# Nanobody design against a Citreimonas salinaria response regulator receiver domain

Target, from a response regulator receiver domain-containing protein: MRNVGTTSVLILDDEVIVALDLAQTVEDAGFSVSGPFHAAAPALQAIEQAPPRAAILDVNLGGQKTSRDVAALLSDMDVPFIFLTGYDVSGSDVLEAFPAVERVSKPVDMVGLIGWVQKTVVR

Starting binder, a nanobody (VHH): QVQLQESGGGLVQPGGSLRLSCAASGFTSSIIFMRWYRQAPGEEREFVAFIFLSSGRTNYADSVKGRFTISRDNGKNTLYLQMNSLKPEDTAVYFCVANVLDVEPSWGQGTQVTVSS

A model of the two together, with the target as the first chain:
Amino acid sequence: MRNVGTTSVLILDDEVIVALDLAQTVEDAGFSVSGPFHAAAPALQAIEQAPPRAAILDVNLGGQKTSRDVAALLSDMDVPFIFLTGYDVSGSDVLEAFPAVERVSKPVDMVGLIGWVQKTVVR
Amino acid sequence: QVQLQESGGGLVQPGGSLRLSCAASGFTSSIIFMRWYRQAPGEEREFVAFIFLSSGRTNYADSVKGRFTISRDNGKNTLYLQMNSLKPEDTAVYFCVANVLDVEPSWGQGTQVTVSS
């Protein structure tokens, strides 16, 4: 059952501690979390069952895997999302495929990120 | 690898109908969802429709909703796009796209649809 309201924010980040911190921050702001997920496959399954209202996607998921498939699906569904980027240039092909999508570099400014979520989901 | 071959394009008058087909071969059991995209001359490619192969759940771009229907056959190797009430702005090359997890999507070579009187 959803914990808070009817809206969910999907979180995908392979760094478990980062993903949990993001989830806590989003929940503290009053939104439900889908996930957090650490790999593309479970995120895709969750989206198939119930599309989120917004998503926060790390570009790189480890092992040369990326969030490309999740981003493609959300884009096709008109679900807004934001990319988290590391300090390396890995995943530039994914960012080039989605040039209009907003990007936030790590370490994440949590105040700014929650501002984006509030503007995007509540709007 | 997945190989995709589109067919069924052609010239049609406004208000007409066409049915596009996309035959998938190769590693087709690994496909998680399939899509139709289109590209008009000088334009960026544009999403048209997708279908999840596991559940059959679909979604459509607003510009085609109610006019186009994505579906697949019983054997799950052929994807269809039924296009009704065609308009000149639907003129484009239509691409079939297959997504396999963690692999770059496979694209067909496209089939031309021209809506003109």
């Amino acid at each position: 059952m959803r914990n808070v309201g009817t809206t969910s924010v999907l979180i995908l980040d392979d760094e478990v501690i980062v993903a949990l911190d993001l989830a806590q921050t989003v929940e503290d702001a009053g939104f439900s979390v889908s996930g957090p997920f650490h790999a593309a496959a479970p995120a895709l399954q969750a989206i198939e069952q119930a599309p989120p209202r917004a998503a926060i996607l790390d570009v790189n998921l480890g092992g040369q895997k990326t969030s490309r498939d999740v981003a493609a699906l959300l884009s096709d569904m008109d679900v807004p999302f934001i990319f988290l980027t590391g300090y390396d240039v890995s995943g530039s092909d994914v960012l080039e495929a989605f040039p209009a999508v907003e990007r936030v570099s790590k370490p994440v400014d949590m105040v700014g990120l929650i501002g984006w979520v509030q503007k995007t989901v509540v709007r | 690898q997945v190989q995709l071959q589109e067919s069924g394009g052609g010239l049609v008058q406004p208000g007409g109908s066409l049915r596009l087909s996309c035959a998938a071969s190769g590693f087709t059991s690994s496909i998680i969802f399939m899509r139709w995209y289109r590209q008009a001359p000088g334009e960026e490619r544009e999403f048209v429709a997708f279908i999840f192969l596991s559940s059959g759940r679909t979604n459509y771009a607003d510009s085609v909703k109610g006019r186009f229907t994505i579906s697949r056959d019983n054997g799950k190797n052929t994807l269809y796009l039924q296009m009704n009430s065609l308009k000149p702005e639907d003129t484009a090359v239509y691409f079939c796209v297959a997504n396999v997890l963690d692999v770059e999507p496979s694209w067909g070579q496209g089939t031309q649809v021209t809506v003109s009187s």

The site is mostly helical. It offers the nonpolar target residues A40, A41, L44, L73 and M77, the acids E48, D69 and D76, the amides Q45 and Q49, and the basic R68, with K65 and T66 in a loop. At the start, binder F33, F50 and F52 gather around target L73. Binder R35, Y37 and F47 meet target D76, the CDR2 loop hydrogen bonds to target E48, and CDR3 reaches target A41, K65 and D69.

All structures and binding changes here are computed, reflecting how a prediction model rates each variant's interface, and none is measured. Numbering is sequential along each chain and follows no antibody scheme.

## Step 1: position 57

Changing R to K at position 57 in CDR2 gives a predicted gain over the starting design. The arginine hydrogen bonds to the backbone of target E48 and Q49, while lysine keeps the positive charge and only the E48 bond. Binder S55 also stops packing on target E48. These contacts do not explain the gain, but K57 is carried forward in the running best.

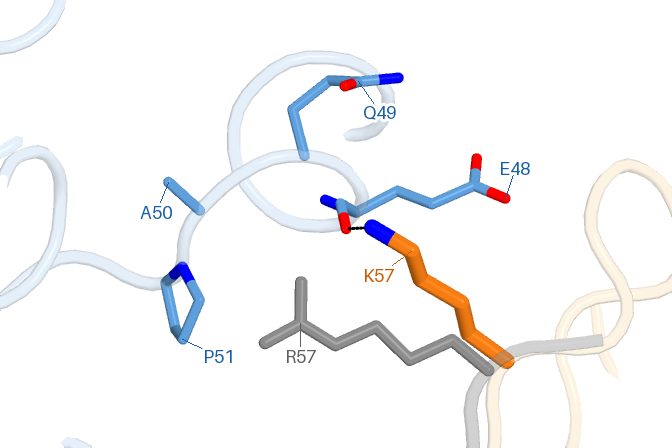
R to K at position 57 near target E48 and Q49, with the old side chain gray, the new one orange and target residues blue. The close-ups each come from a single predicted structure, whose polar contacts are dashed; the text counts only contacts that most of the models share.

## Step 2: positions 53 and 57

With L to I at position 53 and K to R at position 57, the variant underperforms the running best in silico. Neither side chain at 53 has a steady target contact. Arginine regains the bond to the target Q49 backbone and packs on E48, yet the extra contact brings no advantage, consistent with step 1.

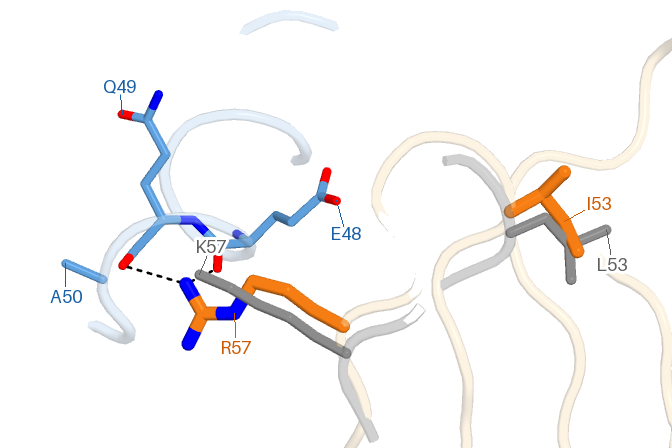
L to I at position 53 and K to R at position 57, with target E48, Q49 and A50.

## Step 3: positions 33 and 50

Combining F to T at position 33 with F to Y at position 50 is predicted to diminish binding sharply. Both phenylalanines pack on target L73, and binder F50 also covers target D76 and M77. The variant cannot be placed with confidence. Bringing hydroxyl groups to a nonpolar patch may be costly, though the two mutations cannot be separated.

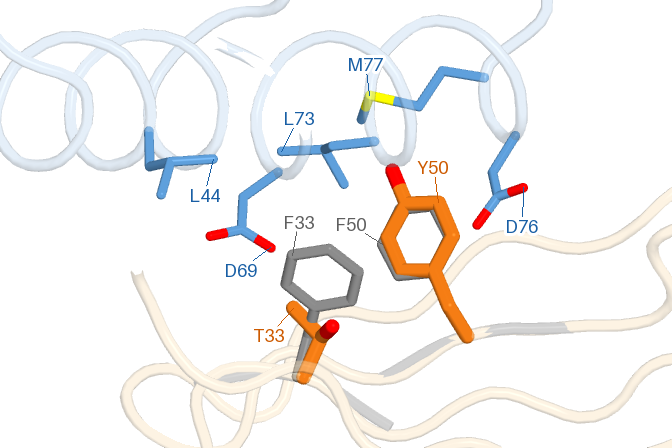
F to T at position 33 and F to Y at position 50, laid onto the earlier pose near target L73, D76 and M77.

## Step 4: positions 57 and 104

K to R at position 57 and E to D at position 104 together bring a large predicted loss. Arginine keeps the bond to the target E48 backbone, and binder S55 packs on E48 again. In CDR3, the glutamate grazes target R68, whereas the shorter aspartate has no steady contact. Arginine alone makes a smaller difference in step 1, so the shortening probably adds to the loss.

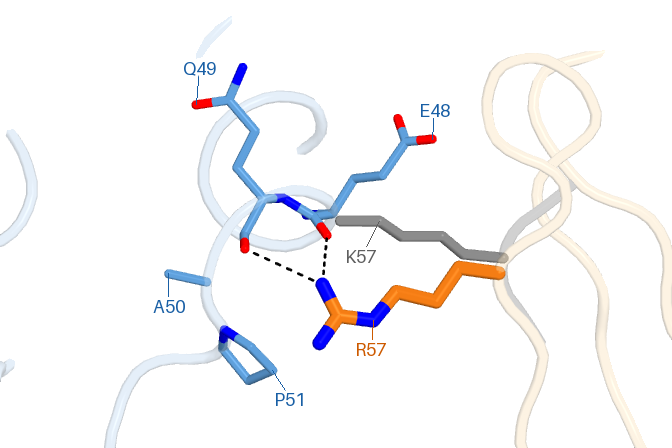
K to R at position 57, with target E48, Q49, A50 and P51.

## Step 5: positions 33 and 104

The variant with F to M at position 33 and E to R at position 104 underperforms badly in silico. Its placement is uncertain, so its contacts cannot be read. Flexible methionine replaces the ring on target L73, and arginine could repel target R68. Either might be responsible.

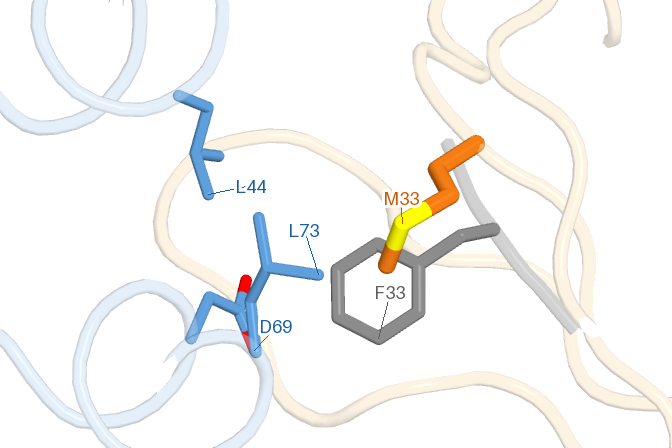
F to M at position 33, with target L44, D69 and L73.

## Step 6: position 33

On its own, F to P at position 33 in CDR1 is predicted to diminish binding greatly. The phenylalanine rests on target L73, and with proline no reliable binding mode emerges. Proline is smaller and restricts the backbone, which the surrounding residues of this design may not accommodate.

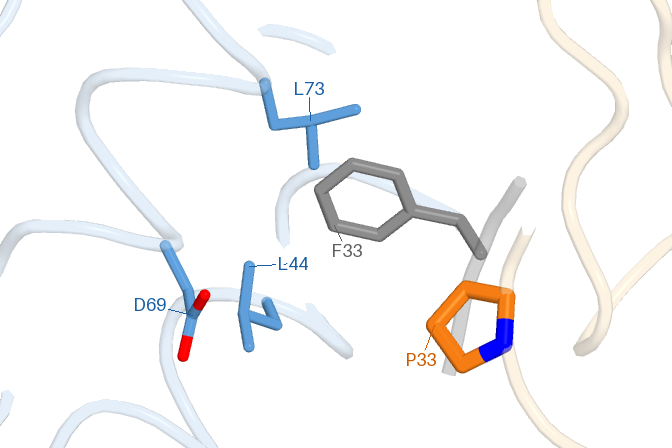
F to P at position 33, laid onto the earlier pose beside target L44, D69 and L73.

## Step 7: position 101

A large predicted loss follows L to F at position 101 in CDR3. Leucine packs on target A41, while the phenylalanine variant has no dependable pose. Both side chains are hydrophobic, so shape is the likelier problem: a broad, rigid ring may not fit against this part of the helix.

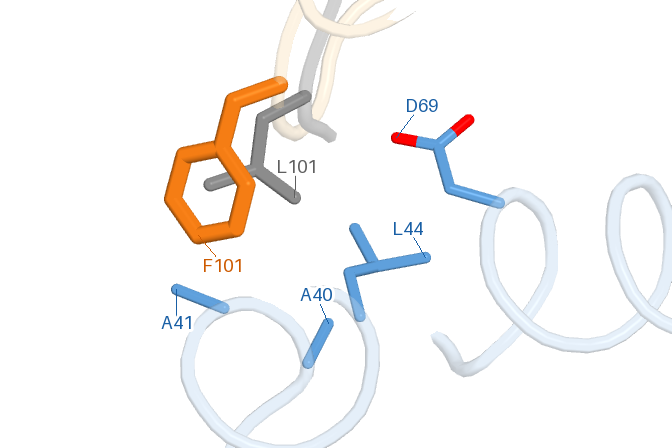
L to F at position 101, with target A40, A41, L44 and D69.

## Step 8: positions 52 and 101

Pairing F to I at position 52 with L to R at position 101 strongly underperforms in silico, and the model cannot settle on a complex. Binder F52 spans target E48 and L73, a reach isoleucine may lack. Arginine puts a charge where leucine meets the nonpolar target A41. Their separate effects are unknown.

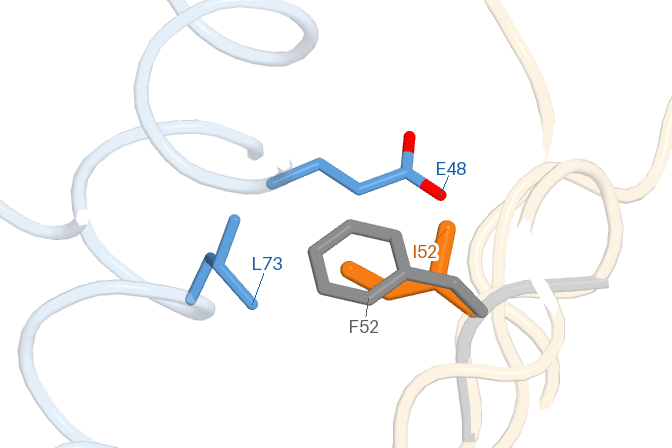
F to I at position 52, laid onto the earlier pose near target E48 and L73.

## Step 9: positions 50 and 54

F to I at position 50 plus S to N at position 54 is predicted to diminish binding substantially. The ring's packing on target L73, D76 and M77 shrinks to a light touch on L73. Asparagine loses the serine's hydrogen bond to target E48, perhaps because it is too long for that spot. Neither change can be assigned the loss alone.

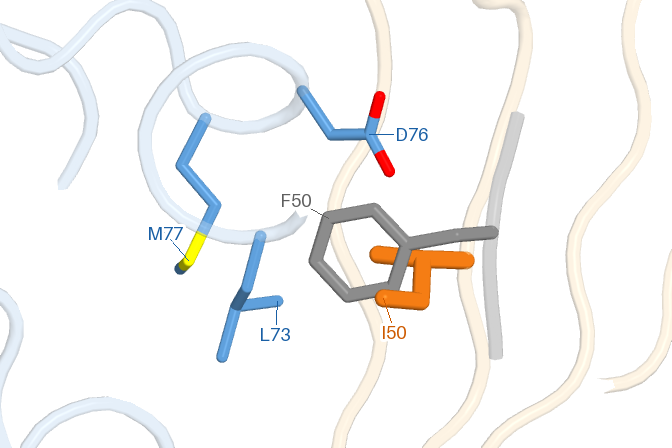
F to I at position 50, with target L73, D76 and M77.

## Step 10: position 35

Mutating R to H at position 35 in CDR1 produces a large predicted loss. The salt bridge to target D76 becomes a hydrogen bond. Histidine is shorter and mostly uncharged at neutral pH, so the result suggests that this aspartate needs a long, positively charged partner.

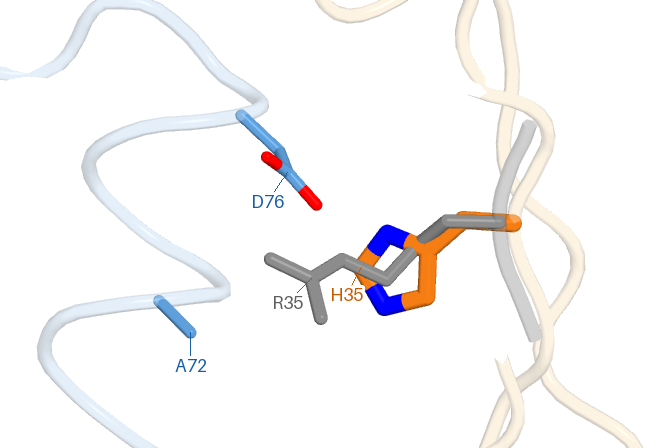
R to H at position 35, with target A72 and D76.

## Step 11: positions 33 and 50

With F to G at position 33 and F to L at position 50, the design falls far below the running best in silico. Both rings on target L73 are gone, and the binder's position becomes uncertain. Glycine offers no side chain for packing and may loosen CDR1, but this pair says little about leucine itself.

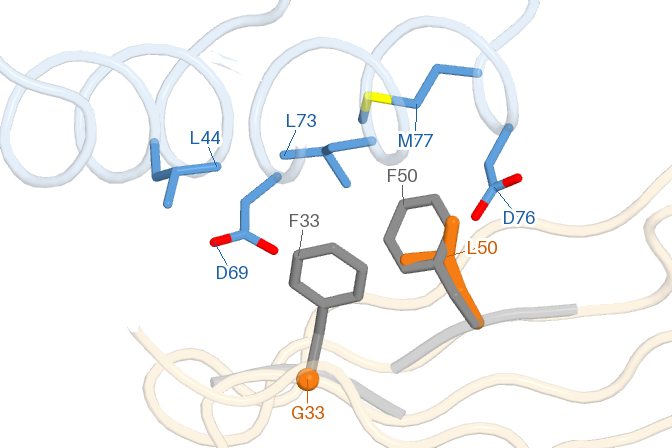
F to G at position 33 and F to L at position 50, laid onto the earlier pose near target L73, D76 and M77.

## Step 12: position 102

D to K at position 102 in CDR3 is predicted to diminish binding severely, leaving no trustworthy pose. The aspartate packs on target K65 and makes a backbone hydrogen bond to target D69, despite lying near that like charge. Lysine might seem a better neighbor for D69, but it could repel K65 or disturb the loop.

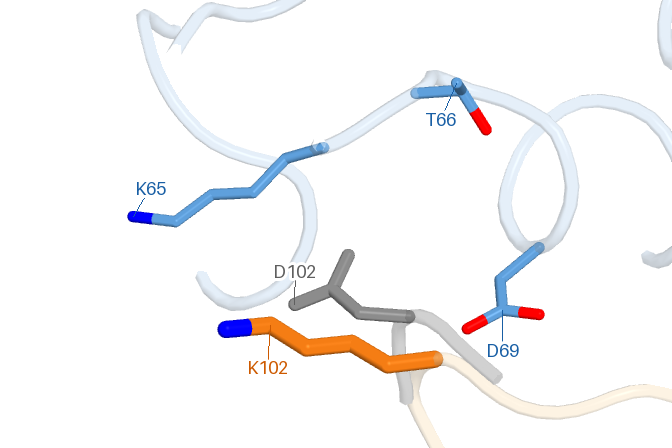
D to K at position 102, with target K65, T66 and D69.

## Step 13: positions 33 and 54

Introducing F to D at position 33 with S to T at position 54 gives a steep predicted loss and an unresolved binding mode. Aspartate would put a charge against target L73, near the acidic D69. Threonine keeps the hydroxyl that serine offers target E48, but adds a methyl group. The aspartate looks more disruptive, although it is not tested alone.

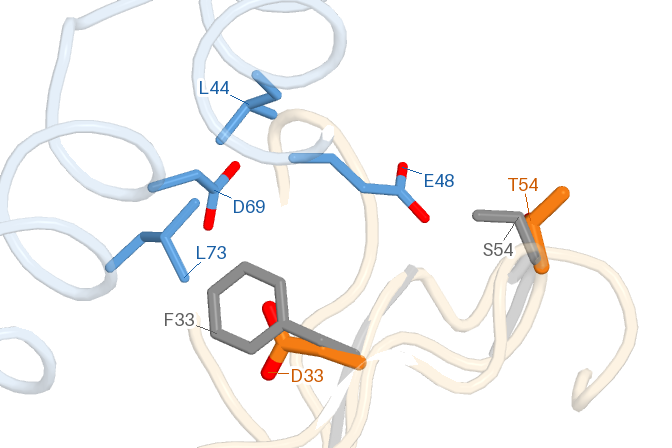
F to D at position 33 and S to T at position 54, laid onto the earlier pose near target E48, D69 and L73.

## Step 14: position 57

The mutation K to T at position 57 underperforms in silico. Lysine bonds to the target E48 backbone, whereas threonine only brushes that residue. Binder S54 also loses its hydrogen bond to E48, and binder S55 loses its backbone bond there. A long side chain at 57 may help hold CDR2 against the end of the helix.

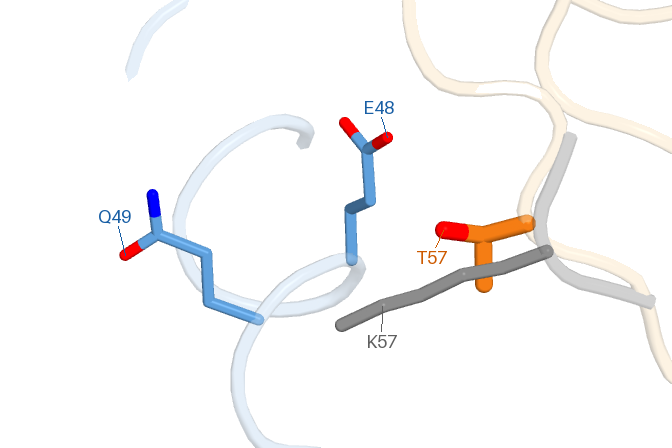
K to T at position 57, with target E48 and Q49.

## Step 15: position 101

Shortening L to V at position 101 results in a predicted loss. Packing on target A41 gives way to glancing contacts with A40, A41, L44 and D69, and new packing by binder S55 and K57 on target E48 does not compensate. Together with step 7, this suggests that valine is too short and phenylalanine too bulky.

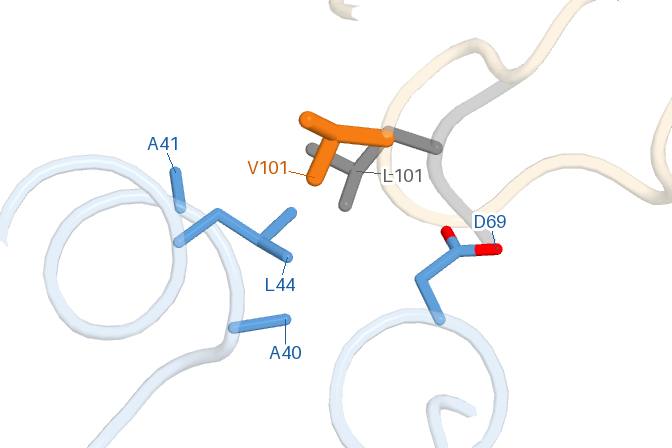
L to V at position 101, with target A40, A41, L44 and D69.

## Step 16: positions 57 and 99

Together, K to A at position 57 and N to V at position 99 are predicted to diminish binding heavily. Alanine gives up the bond to the target E48 backbone. In CDR3, asparagine hydrogen bonds to target D69, which the valine side chain cannot do. Only faint contacts remain at both positions, and both lost bonds may matter.

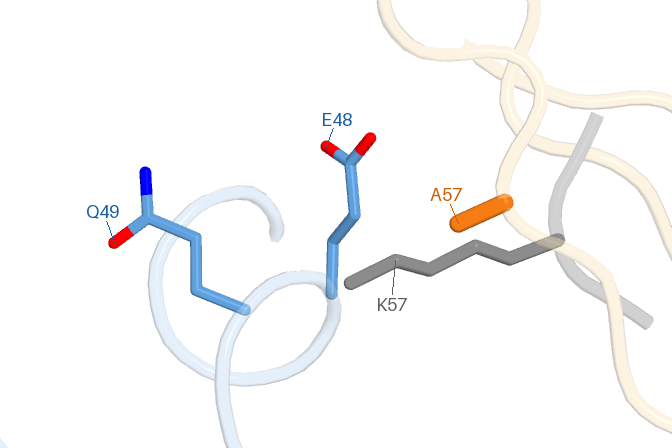
K to A at position 57, with target E48 and Q49.

## Step 17: positions 50 and 104

The combination of F to L at position 50 and E to M at position 104 outperforms the running best in silico. Leucine gives up the ring's packing and just grazes target L73, while binder N59 now packs on target M77. Methionine packs on target R68, which glutamate only skims, plausibly by lying along the arginine's nonpolar stem. Neither mutation is isolated, but the ring at 50 is evidently dispensable here. Both are carried forward.

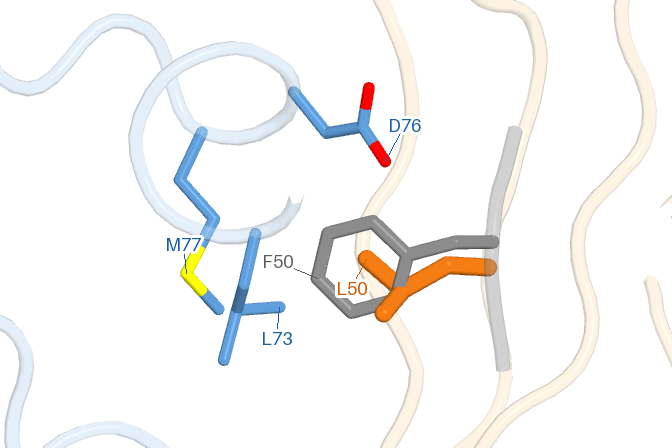
F to L at position 50, with target L73, D76 and M77.

## Step 18: position 28

T to I at position 28 in CDR1 leaves predicted binding about the same. Neither residue makes steady contact with the target, so the added hydrophobic surface presumably has nothing to meet. The running best keeps T28.

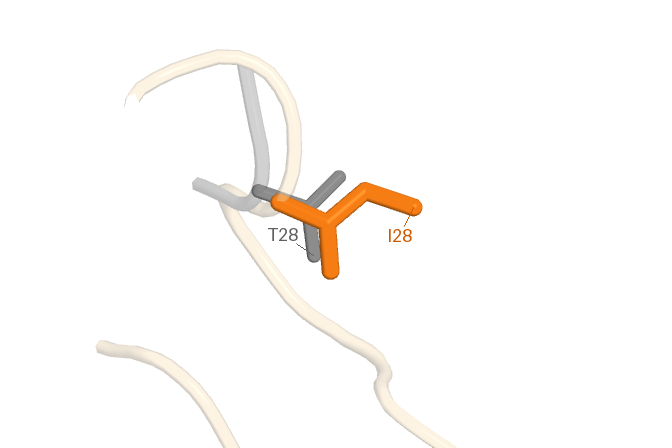
T to I at position 28, with no target residue close enough to be drawn.

## Step 19: positions 33 and 59

Making F to P at position 33 along with N to F at position 59 is predicted to boost binding, and both are kept. Proline maintains the packing on target L73. Phenylalanine packs on target M77 as asparagine does, but with a larger nonpolar face. Binder I31 now packs on target A41 and L44, and binder I32 on target D69, suggesting that the smaller proline lets CDR1 move closer.

The same proline causes a large predicted loss in step 6. Its effect therefore appears to depend on F59, L50, M104 or some combination of them.

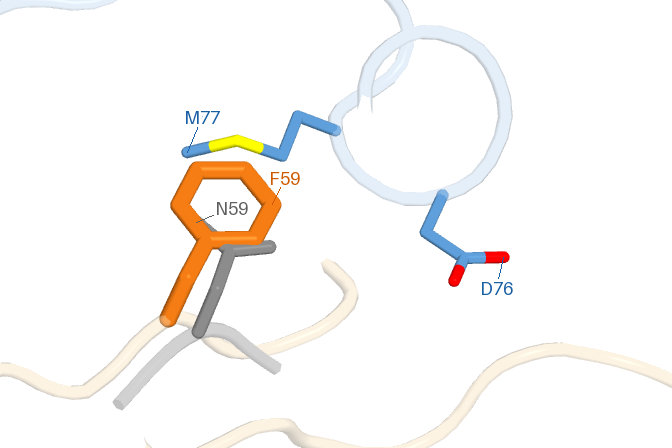
N to F at position 59, with target D76 and M77.

## The final design

The design from step 19 is the overall best. It carries P33, L50, K57, F59 and M104, has a confidently predicted interface, and far outperforms the start in silico.

Final sequence: QVQLQESGGGLVQPGGSLRLSCAASGFTSSIIPMRWYRQAPGEEREFVALIFLSSGKTFYADSVKGRFTISRDNGKNTLYLQMNSLKPEDTAVYFCVANVLDVMPSWGQGTQVTVSS

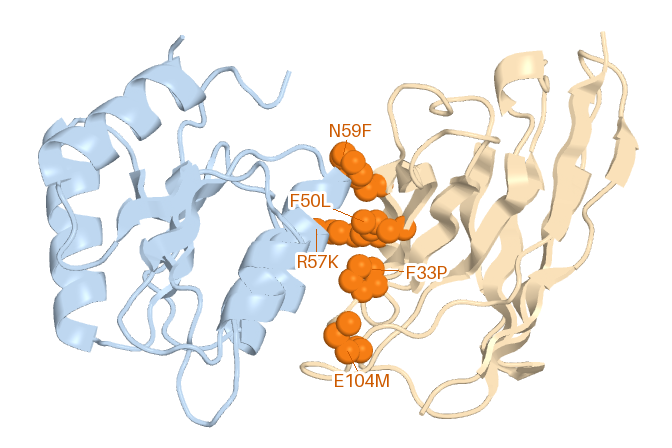
The whole final complex, with the target pale blue, the binder pale orange and side chains that differ from the start as orange spheres.

## What the predictions favor for this target

The predictions favor nonpolar cover on the helices. Binder P33 and F52 meet target L73, F59 meets target M77, and I31 and L101 meet target A41. Leucine suits position 101 better than a smaller or an aromatic side chain. Position 50 can be leucine, at least alongside a methionine at 104 that packs on target R68.

The target's acids are best served by specific polar partners. Target D76 takes a salt bridge from binder R35, supported by Y37 and F47. Target E48 takes hydrogen bonds from the small binder residues S54 and S55, and from position 57, where lysine is preferred to arginine or threonine. Binder N99 and the D102 backbone bond to target D69.

The changes to avoid are replacing the salt bridge at 35 with histidine, reversing the charge at 102, and shortening the side chain at 57. Variants with glycine, methionine or a polar residue at 33 also fare poorly, though each carries a second mutation. Proline at 33 is favored only in the company of the other final mutations, so the positions around target L73 and M77 are best chosen together.